Researcher: How does the starting nanobody sit on its target, an HxlR family transcriptional regulator from Prevotella?

Target: MVTDPLFPTCPIRNVLARICRPDTLWIIQLLGASGSKGYNTLLRDVPESELSDSLQVLIQDEIITEKAGKYALSTTGKELFPLVTSLITWCNEHLN

Starting nanobody: QLQLVESGGGLVQAGGSMRLSCAASRNIEFERVGWHRQAPGKQRELVAKIRSSKLDYADSVKGRFTISRDNTKNTVYLQMNSLKVEDTAVYYCAAENIVRGRSYWGQGTQVTVSS

Computed backbone of the complex, before any changes:
């Protein structure tokens, strides 16, 4: 996990800052629920400038891997996925 | 991009039953999903919604309508029993992804309840 300059000494804040970038949680959700996806499939929902940046961060943090033009959750990403979906589920039920 | 396609609408006599289906183009397990309806000259209103484990129903349909989903088929259902003329409307499937802050709508299916 790359250390965020804003939260260099707080592991929880550093993780949250990295995964809460625009569309980053969506990419984690999509790859976890649907399996590997190519760049063009992801581009259907995410503007190219934002998609490229989010994928780069996720690769740098080893949350996703890229193989043969397709992106998938890494082992770390697969461990993170149920935590992300638990938060989404909680928000779905408790926030208006 | 998520596409939603409704089916199952049509003409039914008052007191009858009808089941609407909404097919999604991808997994929607983590979306809020539901049905809205719009009668002629009226605003679109919520009919039923699934928020993970919580179900919300409009007061006018409680006890008569049941929303459910089958995540293995990416499909949302609305079972409508004891139909009334007042239930006549175009019924729309909707999904909301709170991570993206986006809502998706189907094109609608007409339900007409005759007396």
């Amino acid at each position: 996990m790359v250390t965020d300059p804003l939260f260099p000494t707080c592991p929880i804040r550093n993780v949250l800052a990295r995964i809460c970038r625009p569309d980053t949680l969506w990419i984690i959700q999509l790859l976890g629920a649907s399996g590997s996806k190519g760049y063009n499939t992801l581009l259907r929902d995410v503007p190219e400038s934002e998609l490229s940046d989010s994928l780069q961060v996720l690769i740098q943090d080893e949350i996703i891997t890229e193989k043969a033009g397709k992106y998938a959750l890494s082992t770390t990403g697969k461990e993170l996925f149920p935590l992300v979906t638990s938060l989404i589920t909680w928000c779905n039920e408790h926030l208006n | 991009q998520l596409q939603l396609v409704e089916s199952g609408g049509g003409l039914v006599q008052a007191g009858g039953s009808m089941r609407l289906s909404c097919a999604a183009s991808r997994n929607i397990e983590f979306e809020r999903v539901g049905w809205h309806r719009q009668a002629p000259g009226k605003q679109r209103e919520l009919v039923a919604k699934i928020r993970s484990s919580k179900l919300d129903y409009a007061d006018s349909v409680k006890g008569r309508f049941t929303i459910s989903r089958d995540n293995t088929k990416n499909t949302v259902y609305l079972q409508m029993n004891s139909l009334k003329v007042e239930d006549t409307a175009v019924y729309y499937c909707a999904a909301e992804n709170i991570v993206r802050g986006r809502s998706y709508w189907g094109q609608g299916t007409q339900v007409t309840v005759s007396s």

Modeller: The structures and binding changes here are all computed predictions, not laboratory measurements. The binder's three CDR loops lie mainly against helices. In CDR1, Phe30 rests on target Gln29, Phe81 and Thr85. Binder Arg32 and CDR2's Arg51 hydrogen-bond to the backbone near the target's C-terminus. CDR3 covers target Trp26 and Ile88, and its Arg100 forms a salt bridge with target Asp23.

Researcher: Is R26F in CDR1 predicted to improve binding, or is it a liability?

Modeller: Neither; it's about neutral, and the parent sequence, our best so far, stays. Binder Arg26 lies against target Trp26, whereas phenylalanine only grazes target Asp45. Elsewhere, binder Ser52 gains a hydrogen bond to target Asn92, and binder Asn97 leaves Trp26.

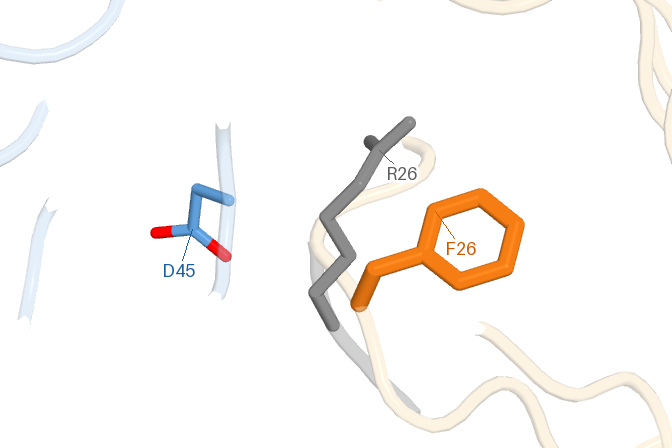
R26F near target Asp45, with the old binder overlaid on the new pose, the old side chain gray, the new orange and target residues blue. In every panel, a dashed line is a polar contact in that particular model; the description keeps to bonds found in a majority of the models.

Researcher: Tell me plainly whether E31D, N97R and R100S together help or harm predicted binding.

Modeller: They harm it. The variant has no reliable pose. Serine cannot supply binder Arg100's salt bridge to target Asp23 and offers less surface to target Trp26, but any of the three mutations could be responsible.

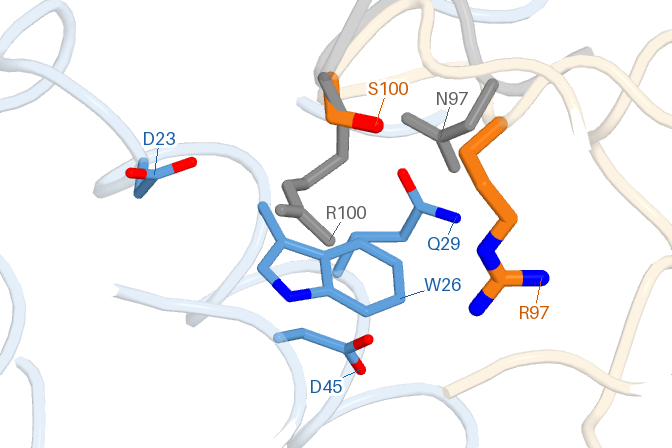
R100S and N97R, overlaid on the earlier pose, with target Asp23, Trp26, Gln29 and Asp45.

Researcher: Does S52L in CDR2 outperform the parent sequence in modelled binding?

Modeller: No, it underperforms. Binder Ser52 sits against target Glu93, and with leucine the binder's placement becomes uncertain. A larger, wholly nonpolar side chain may fit poorly beside that acid.

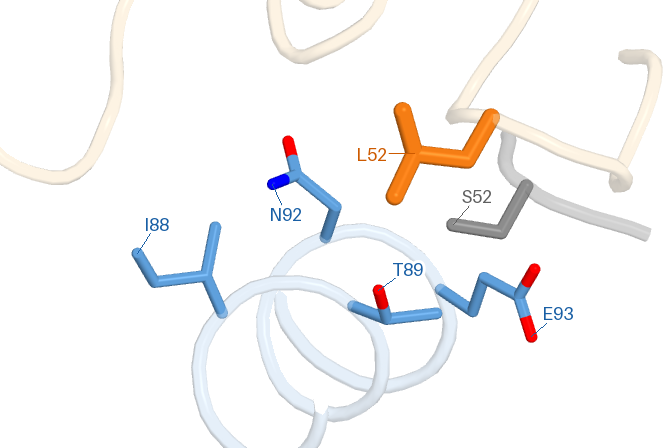
S52L with target Ile88, Thr89, Asn92 and Glu93.

Researcher: Do F30V, E31Y and V99L improve computed binding, or are they a liability?

Modeller: They improve it, and all three enter the parent sequence. Binder Val30 trades target Phe81 and Thr85 for Trp26 and Ile88, keeping the Gln29 contact and its backbone hydrogen bond to Asn92. Binder Tyr31 presses against target Trp26, which glutamate only brushed, while binder Leu99 still meets target Leu25, Trp26 and Ile88. Better nonpolar coverage of the tryptophan is a plausible reason, though this round isolates no single mutation.

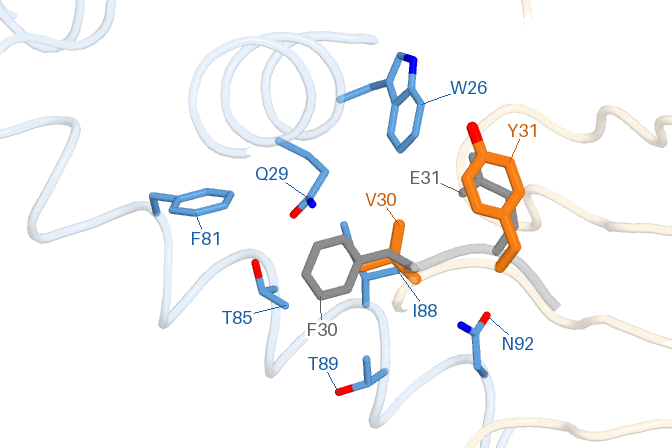
F30V and E31Y with target Trp26, Gln29, Phe81, Thr85 and Ile88.

Researcher: Is I98W in CDR3 expected to help or harm binding?

Modeller: To harm it. Binder Ile98 lies against target Cys91 and Asn92; tryptophan keeps Cys91 but exchanges Asn92 for Leu95. Binder Lys54 also loses its backbone hydrogen bond to target Glu93, although binder Ser52 gains a bond to target Thr89. The large ring may shift how the loops sit.

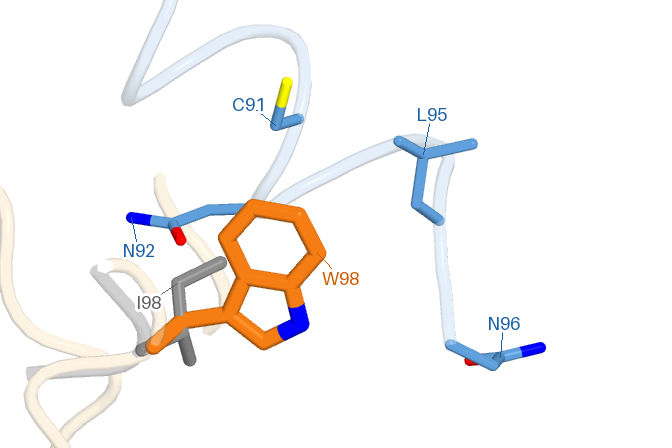
I98W with target Cys91, Asn92, Leu95 and Asn96.

Researcher: Does the variant with V30L, R51Y and I98V outperform the parent sequence?

Modeller: No, it's predicted to bind far worse, and its new contacts can't be trusted. In the parent, binder Val30 and Ile98 provide packing, and Arg51 hydrogen-bonds to the backbone of target Leu95. All three loops change at once, so the blame can't be divided.

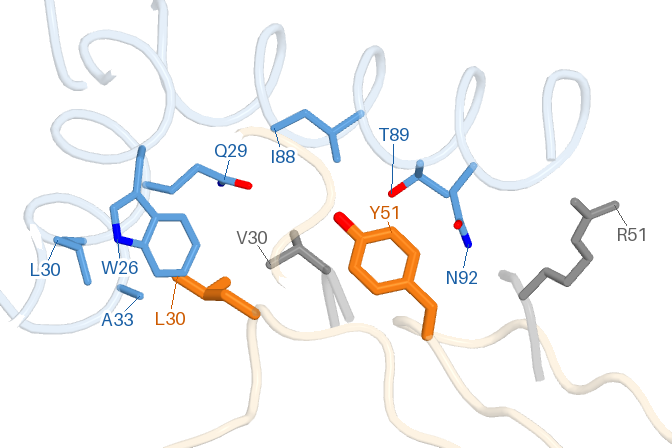
V30L and R51Y with target Trp26, Gln29, Ile88 and Asn92.

Researcher: Does R51L alone improve binding, or is it a liability?

Modeller: It's a severe predicted liability, with no dependable pose. Leucine's side chain cannot donate the hydrogen bond that binder Arg51 gives the backbone of target Leu95. Losing the positive charge may matter too, since a helix's C-terminal end exposes carbonyl oxygens.

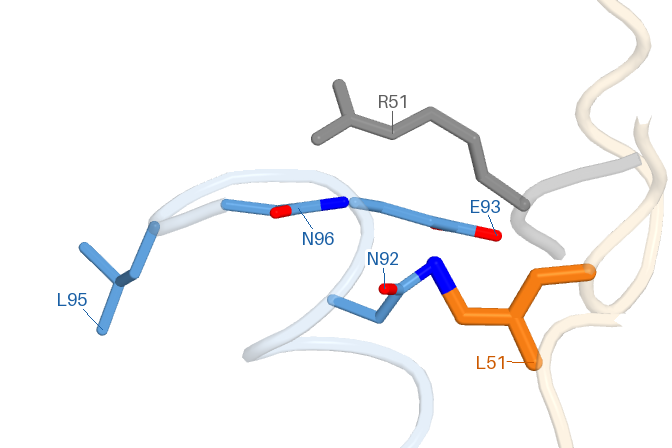
R51L with target Asn92, Glu93, Leu95 and Asn96.

Researcher: Tell me whether Y31L, R32E and I98V help or harm.

Modeller: They greatly harm predicted binding and leave the pose unresolved. Binder Arg32 donates hydrogen bonds to the backbone of target Asn92 and Leu95, which glutamate cannot replace. That is one suspect, but the binder also gives up its Tyr31 ring against target Trp26 and shortens Ile98.

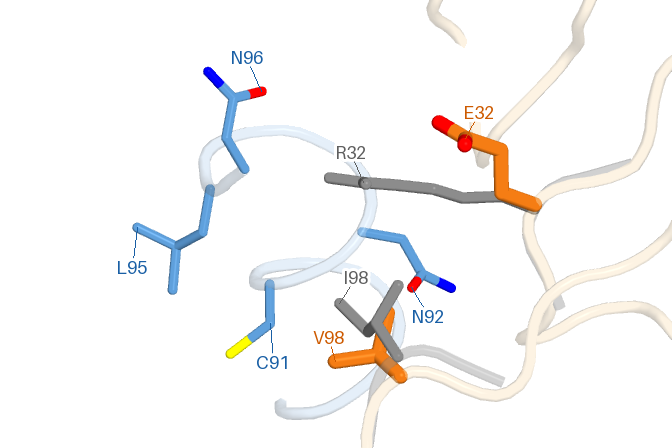
I98V and R32E, overlaid on the earlier pose, with target Cys91, Asn92, Leu95 and Asn96.

Researcher: Does combining R32G, R51K and N97I beat the parent sequence?

Modeller: No, modelled binding falls far short, and no clear placement emerges. Both arginines that hold the target's terminal backbone go: glycine has no side chain, and lysine keeps the charge with fewer hydrogen-bonding options. Binder Asn97, against target Trp26, changes too, so the cause stays open.

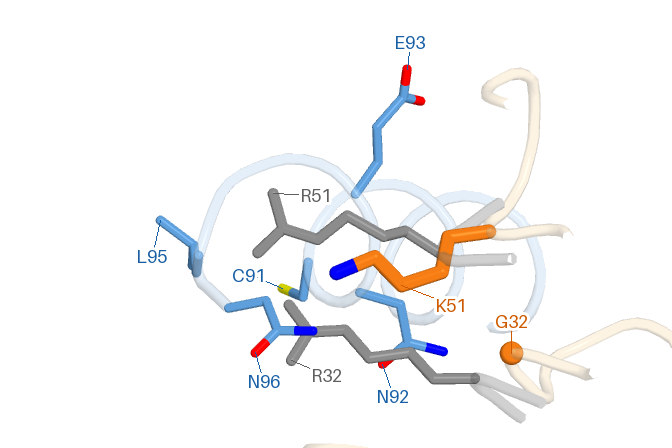
R51K and R32G with target Cys91, Asn92, Glu93, Leu95 and Asn96.

Researcher: Is S52T an improvement or a liability?

Modeller: It improves predicted binding and joins the parent sequence. Like serine, binder Thr52 touches target Glu93 and bonds to it through its own backbone. It also nestles against target Thr89 and hydrogen-bonds to that residue's backbone. Threonine adds just a methyl group and keeps the hydroxyl, which may explain why it suits this site when leucine doesn't.

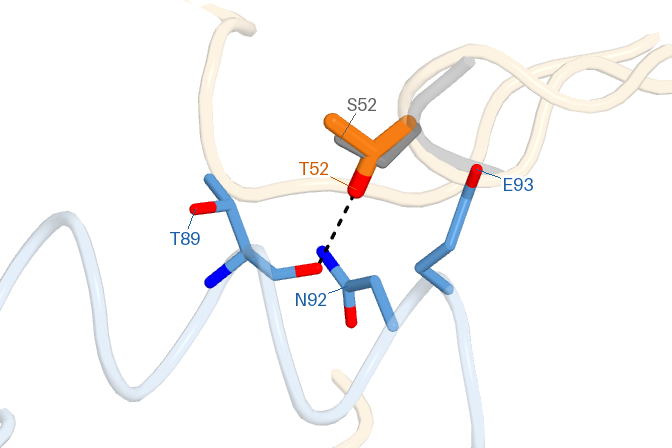
S52T with target Thr89, Asn92 and Glu93.

Researcher: Plainly, do E29S, R51N and I98T help or harm?

Modeller: They harm computed binding badly, and the pose is uncertain. Binder Glu29 only skims the target, but Arg51 now hydrogen-bonds to target Asn96 and the Glu93 backbone, a span asparagine may not cover. Threonine also makes binder position 98 more polar beside target Cys91. Either could contribute.

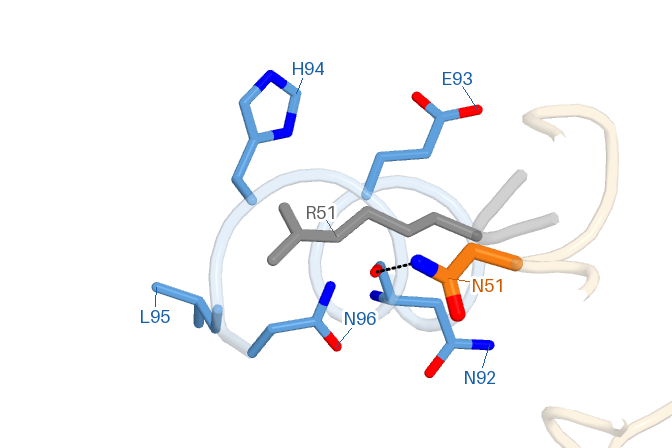
R51N with target Asn92, Glu93, His94, Leu95 and Asn96.

Researcher: Does Y31L by itself outperform the parent sequence?

Modeller: No, it's predicted to underperform. Binder Tyr31 leans on target Trp26, while leucine loses that contact and merely grazes target Asn92. Being hydrophobic seems insufficient here; tyrosine's flat ring and reach probably matter.

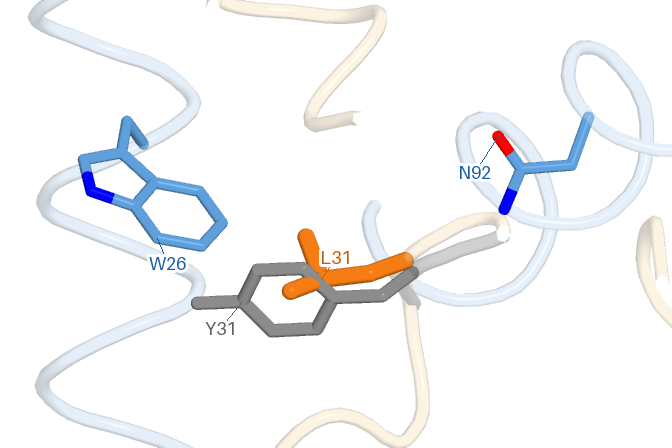
Y31L with target Trp26 and Asn92.

Researcher: Does R100M improve binding, or is it a liability?

Modeller: It improves modelled binding and is carried forward. Binder Arg100's salt bridge to target Asp23 and hydrogen bond to the Asp45 backbone disappear, but methionine fits against target Pro22, Asp23 and Trp26. Binder Leu99 also reaches Pro22, and framework Gln1 bonds to the backbone of target Arg44. Salt bridges exposed to water often contribute little, so the added packing may outweigh the loss.

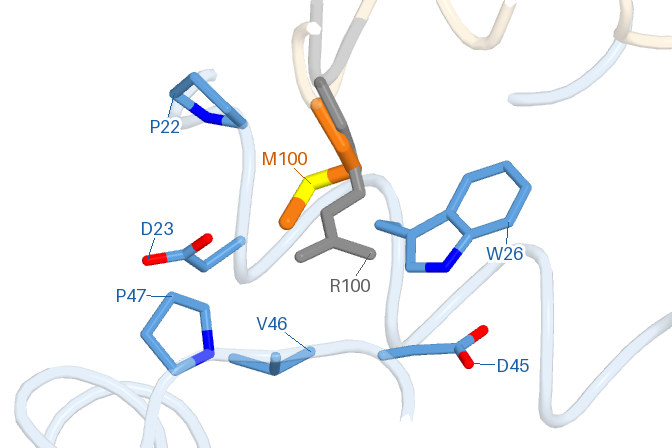
R100M with target Pro22, Asp23, Trp26 and Asp45.

Researcher: Tell me whether V30F, restoring the starting residue, helps or harms.

Modeller: It harms predicted binding greatly. Phenylalanine keeps valine's partners and adds target Thr85, so its own contacts don't explain the drop. Binder Gln1 loses target Arg44 and binder Arg51 loses target Asn92, while binder Arg102 meets target Pro47. The extra bulk may shift the whole nanobody.

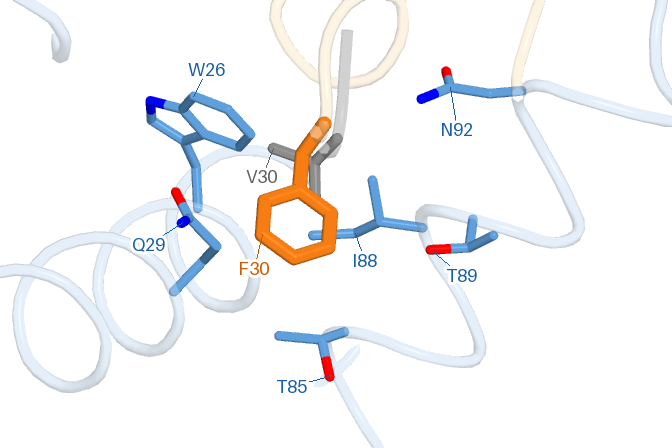
V30F with target Trp26, Gln29, Thr85, Ile88 and Asn92.

Researcher: Does the M100V variant outperform the parent sequence?

Modeller: No, its computed binding is weaker. Valine keeps methionine's contacts with target Pro22 and Trp26 but misses Asp23. Binder Gln1's bond to target Arg44 and binder Thr52's packing against target Thr89 also go. Methionine's length and flexibility seem useful here.

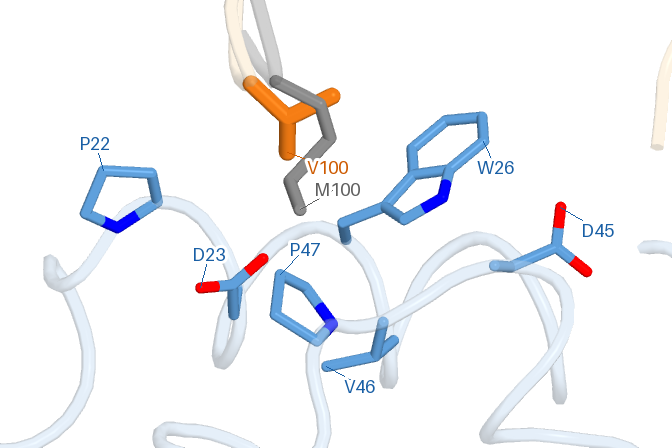
M100V with target Pro22, Asp23, Trp26 and Asp45.

Researcher: Does N97W improve binding, or is it a liability?

Modeller: It's a major liability in the prediction. Like binder Asn97, tryptophan touches target Trp26, and it adds Ile88. However, binder Val30 and Tyr31 both lose Trp26, even as binder Arg102 gains it. The new ring probably crowds CDR1 away from that patch.

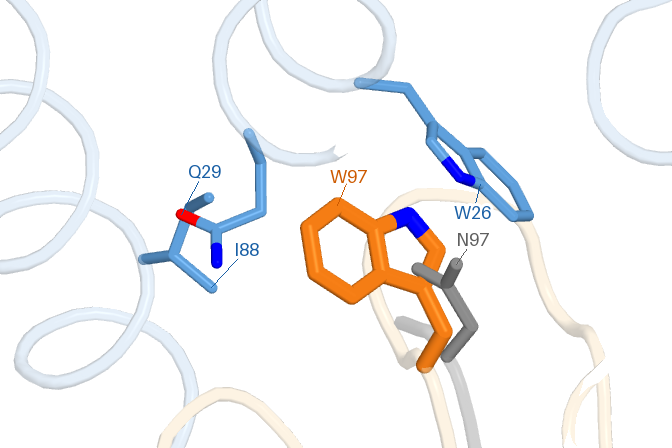
N97W with target Trp26, Gln29 and Ile88.

Researcher: Does R102S help or harm predicted binding?

Modeller: Neither, really, so the parent sequence stands. Binder Arg102 hydrogen-bonds to the backbone of target Asp45, while serine makes no lasting contact. That bond appears dispensable.

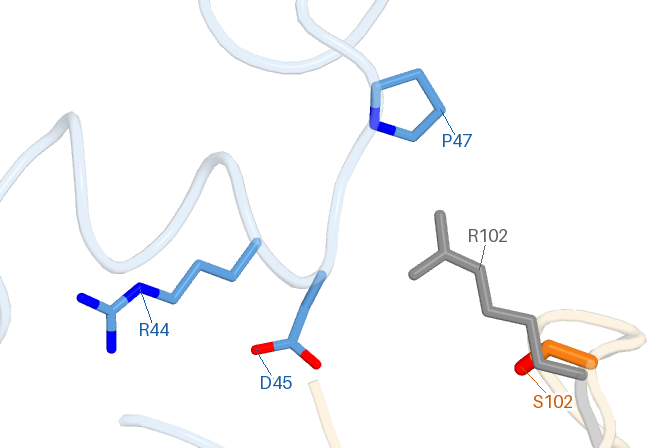
R102S with target Arg44, Asp45 and Pro47.

Researcher: Does S53H outperform the parent sequence?

Modeller: No, they're predicted to perform alike, and serine stays. Binder Ser53 hydrogen-bonds to target Glu93 through both backbone and side chain. Histidine keeps only the backbone bond, suggesting the hydroxyl adds little.

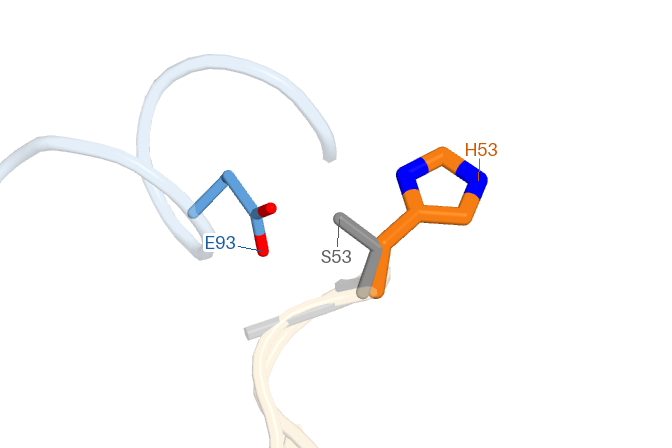
S53H with target Glu93.

Researcher: Which design comes out best overall?

Modeller: The one carrying F30V, E31Y, S52T, V99L and R100M. It is predicted to bind far better than the starting design, with a confidently modelled interface.

Its sequence: QLQLVESGGGLVQAGGSMRLSCAASRNIEVYRVGWHRQAPGKQRELVAKIRTSKLDYADSVKGRFTISRDNTKNTVYLQMNSLKVEDTAVYYCAAENILMGRSYWGQGTQVTVSS

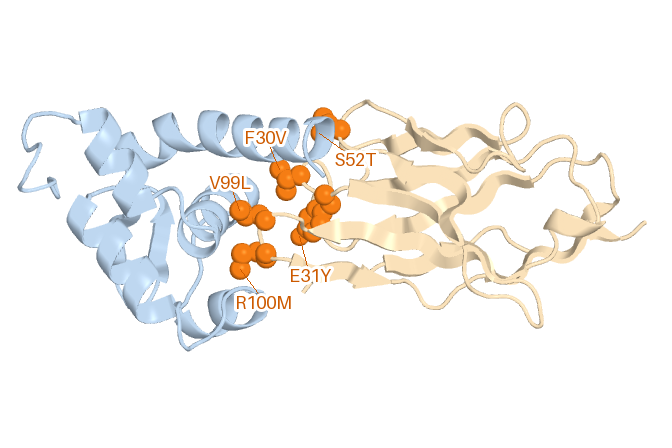
The whole final complex, with the target pale blue, the binder pale orange and side chains that differ from the start as orange spheres.

Researcher: What does this target want from a binder?

Modeller: The predictions favor two things. One is well-fitted, largely nonpolar packing around target Trp26, extending to Pro22, Leu25 and Ile88. The binder supplies it with compact Val30, aromatic Tyr31 and long, flexible Met100, alongside Leu99, whose own contribution is never isolated.

The other is hydrogen bonding along the target's C-terminal stretch, from Thr89 to Asn96. There the predictions favor a long, positively charged donor at binder position 51 and a small hydroxyl-bearing threonine at 52. Binder Arg32 also looks worth keeping, though it changes only alongside other mutations.

They disfavor phenylalanine at binder position 30, tryptophan at 97 or 98, and leucine at 31, 51 or 52, while positions 26, 53 and 102 each tolerate the one substitution tried.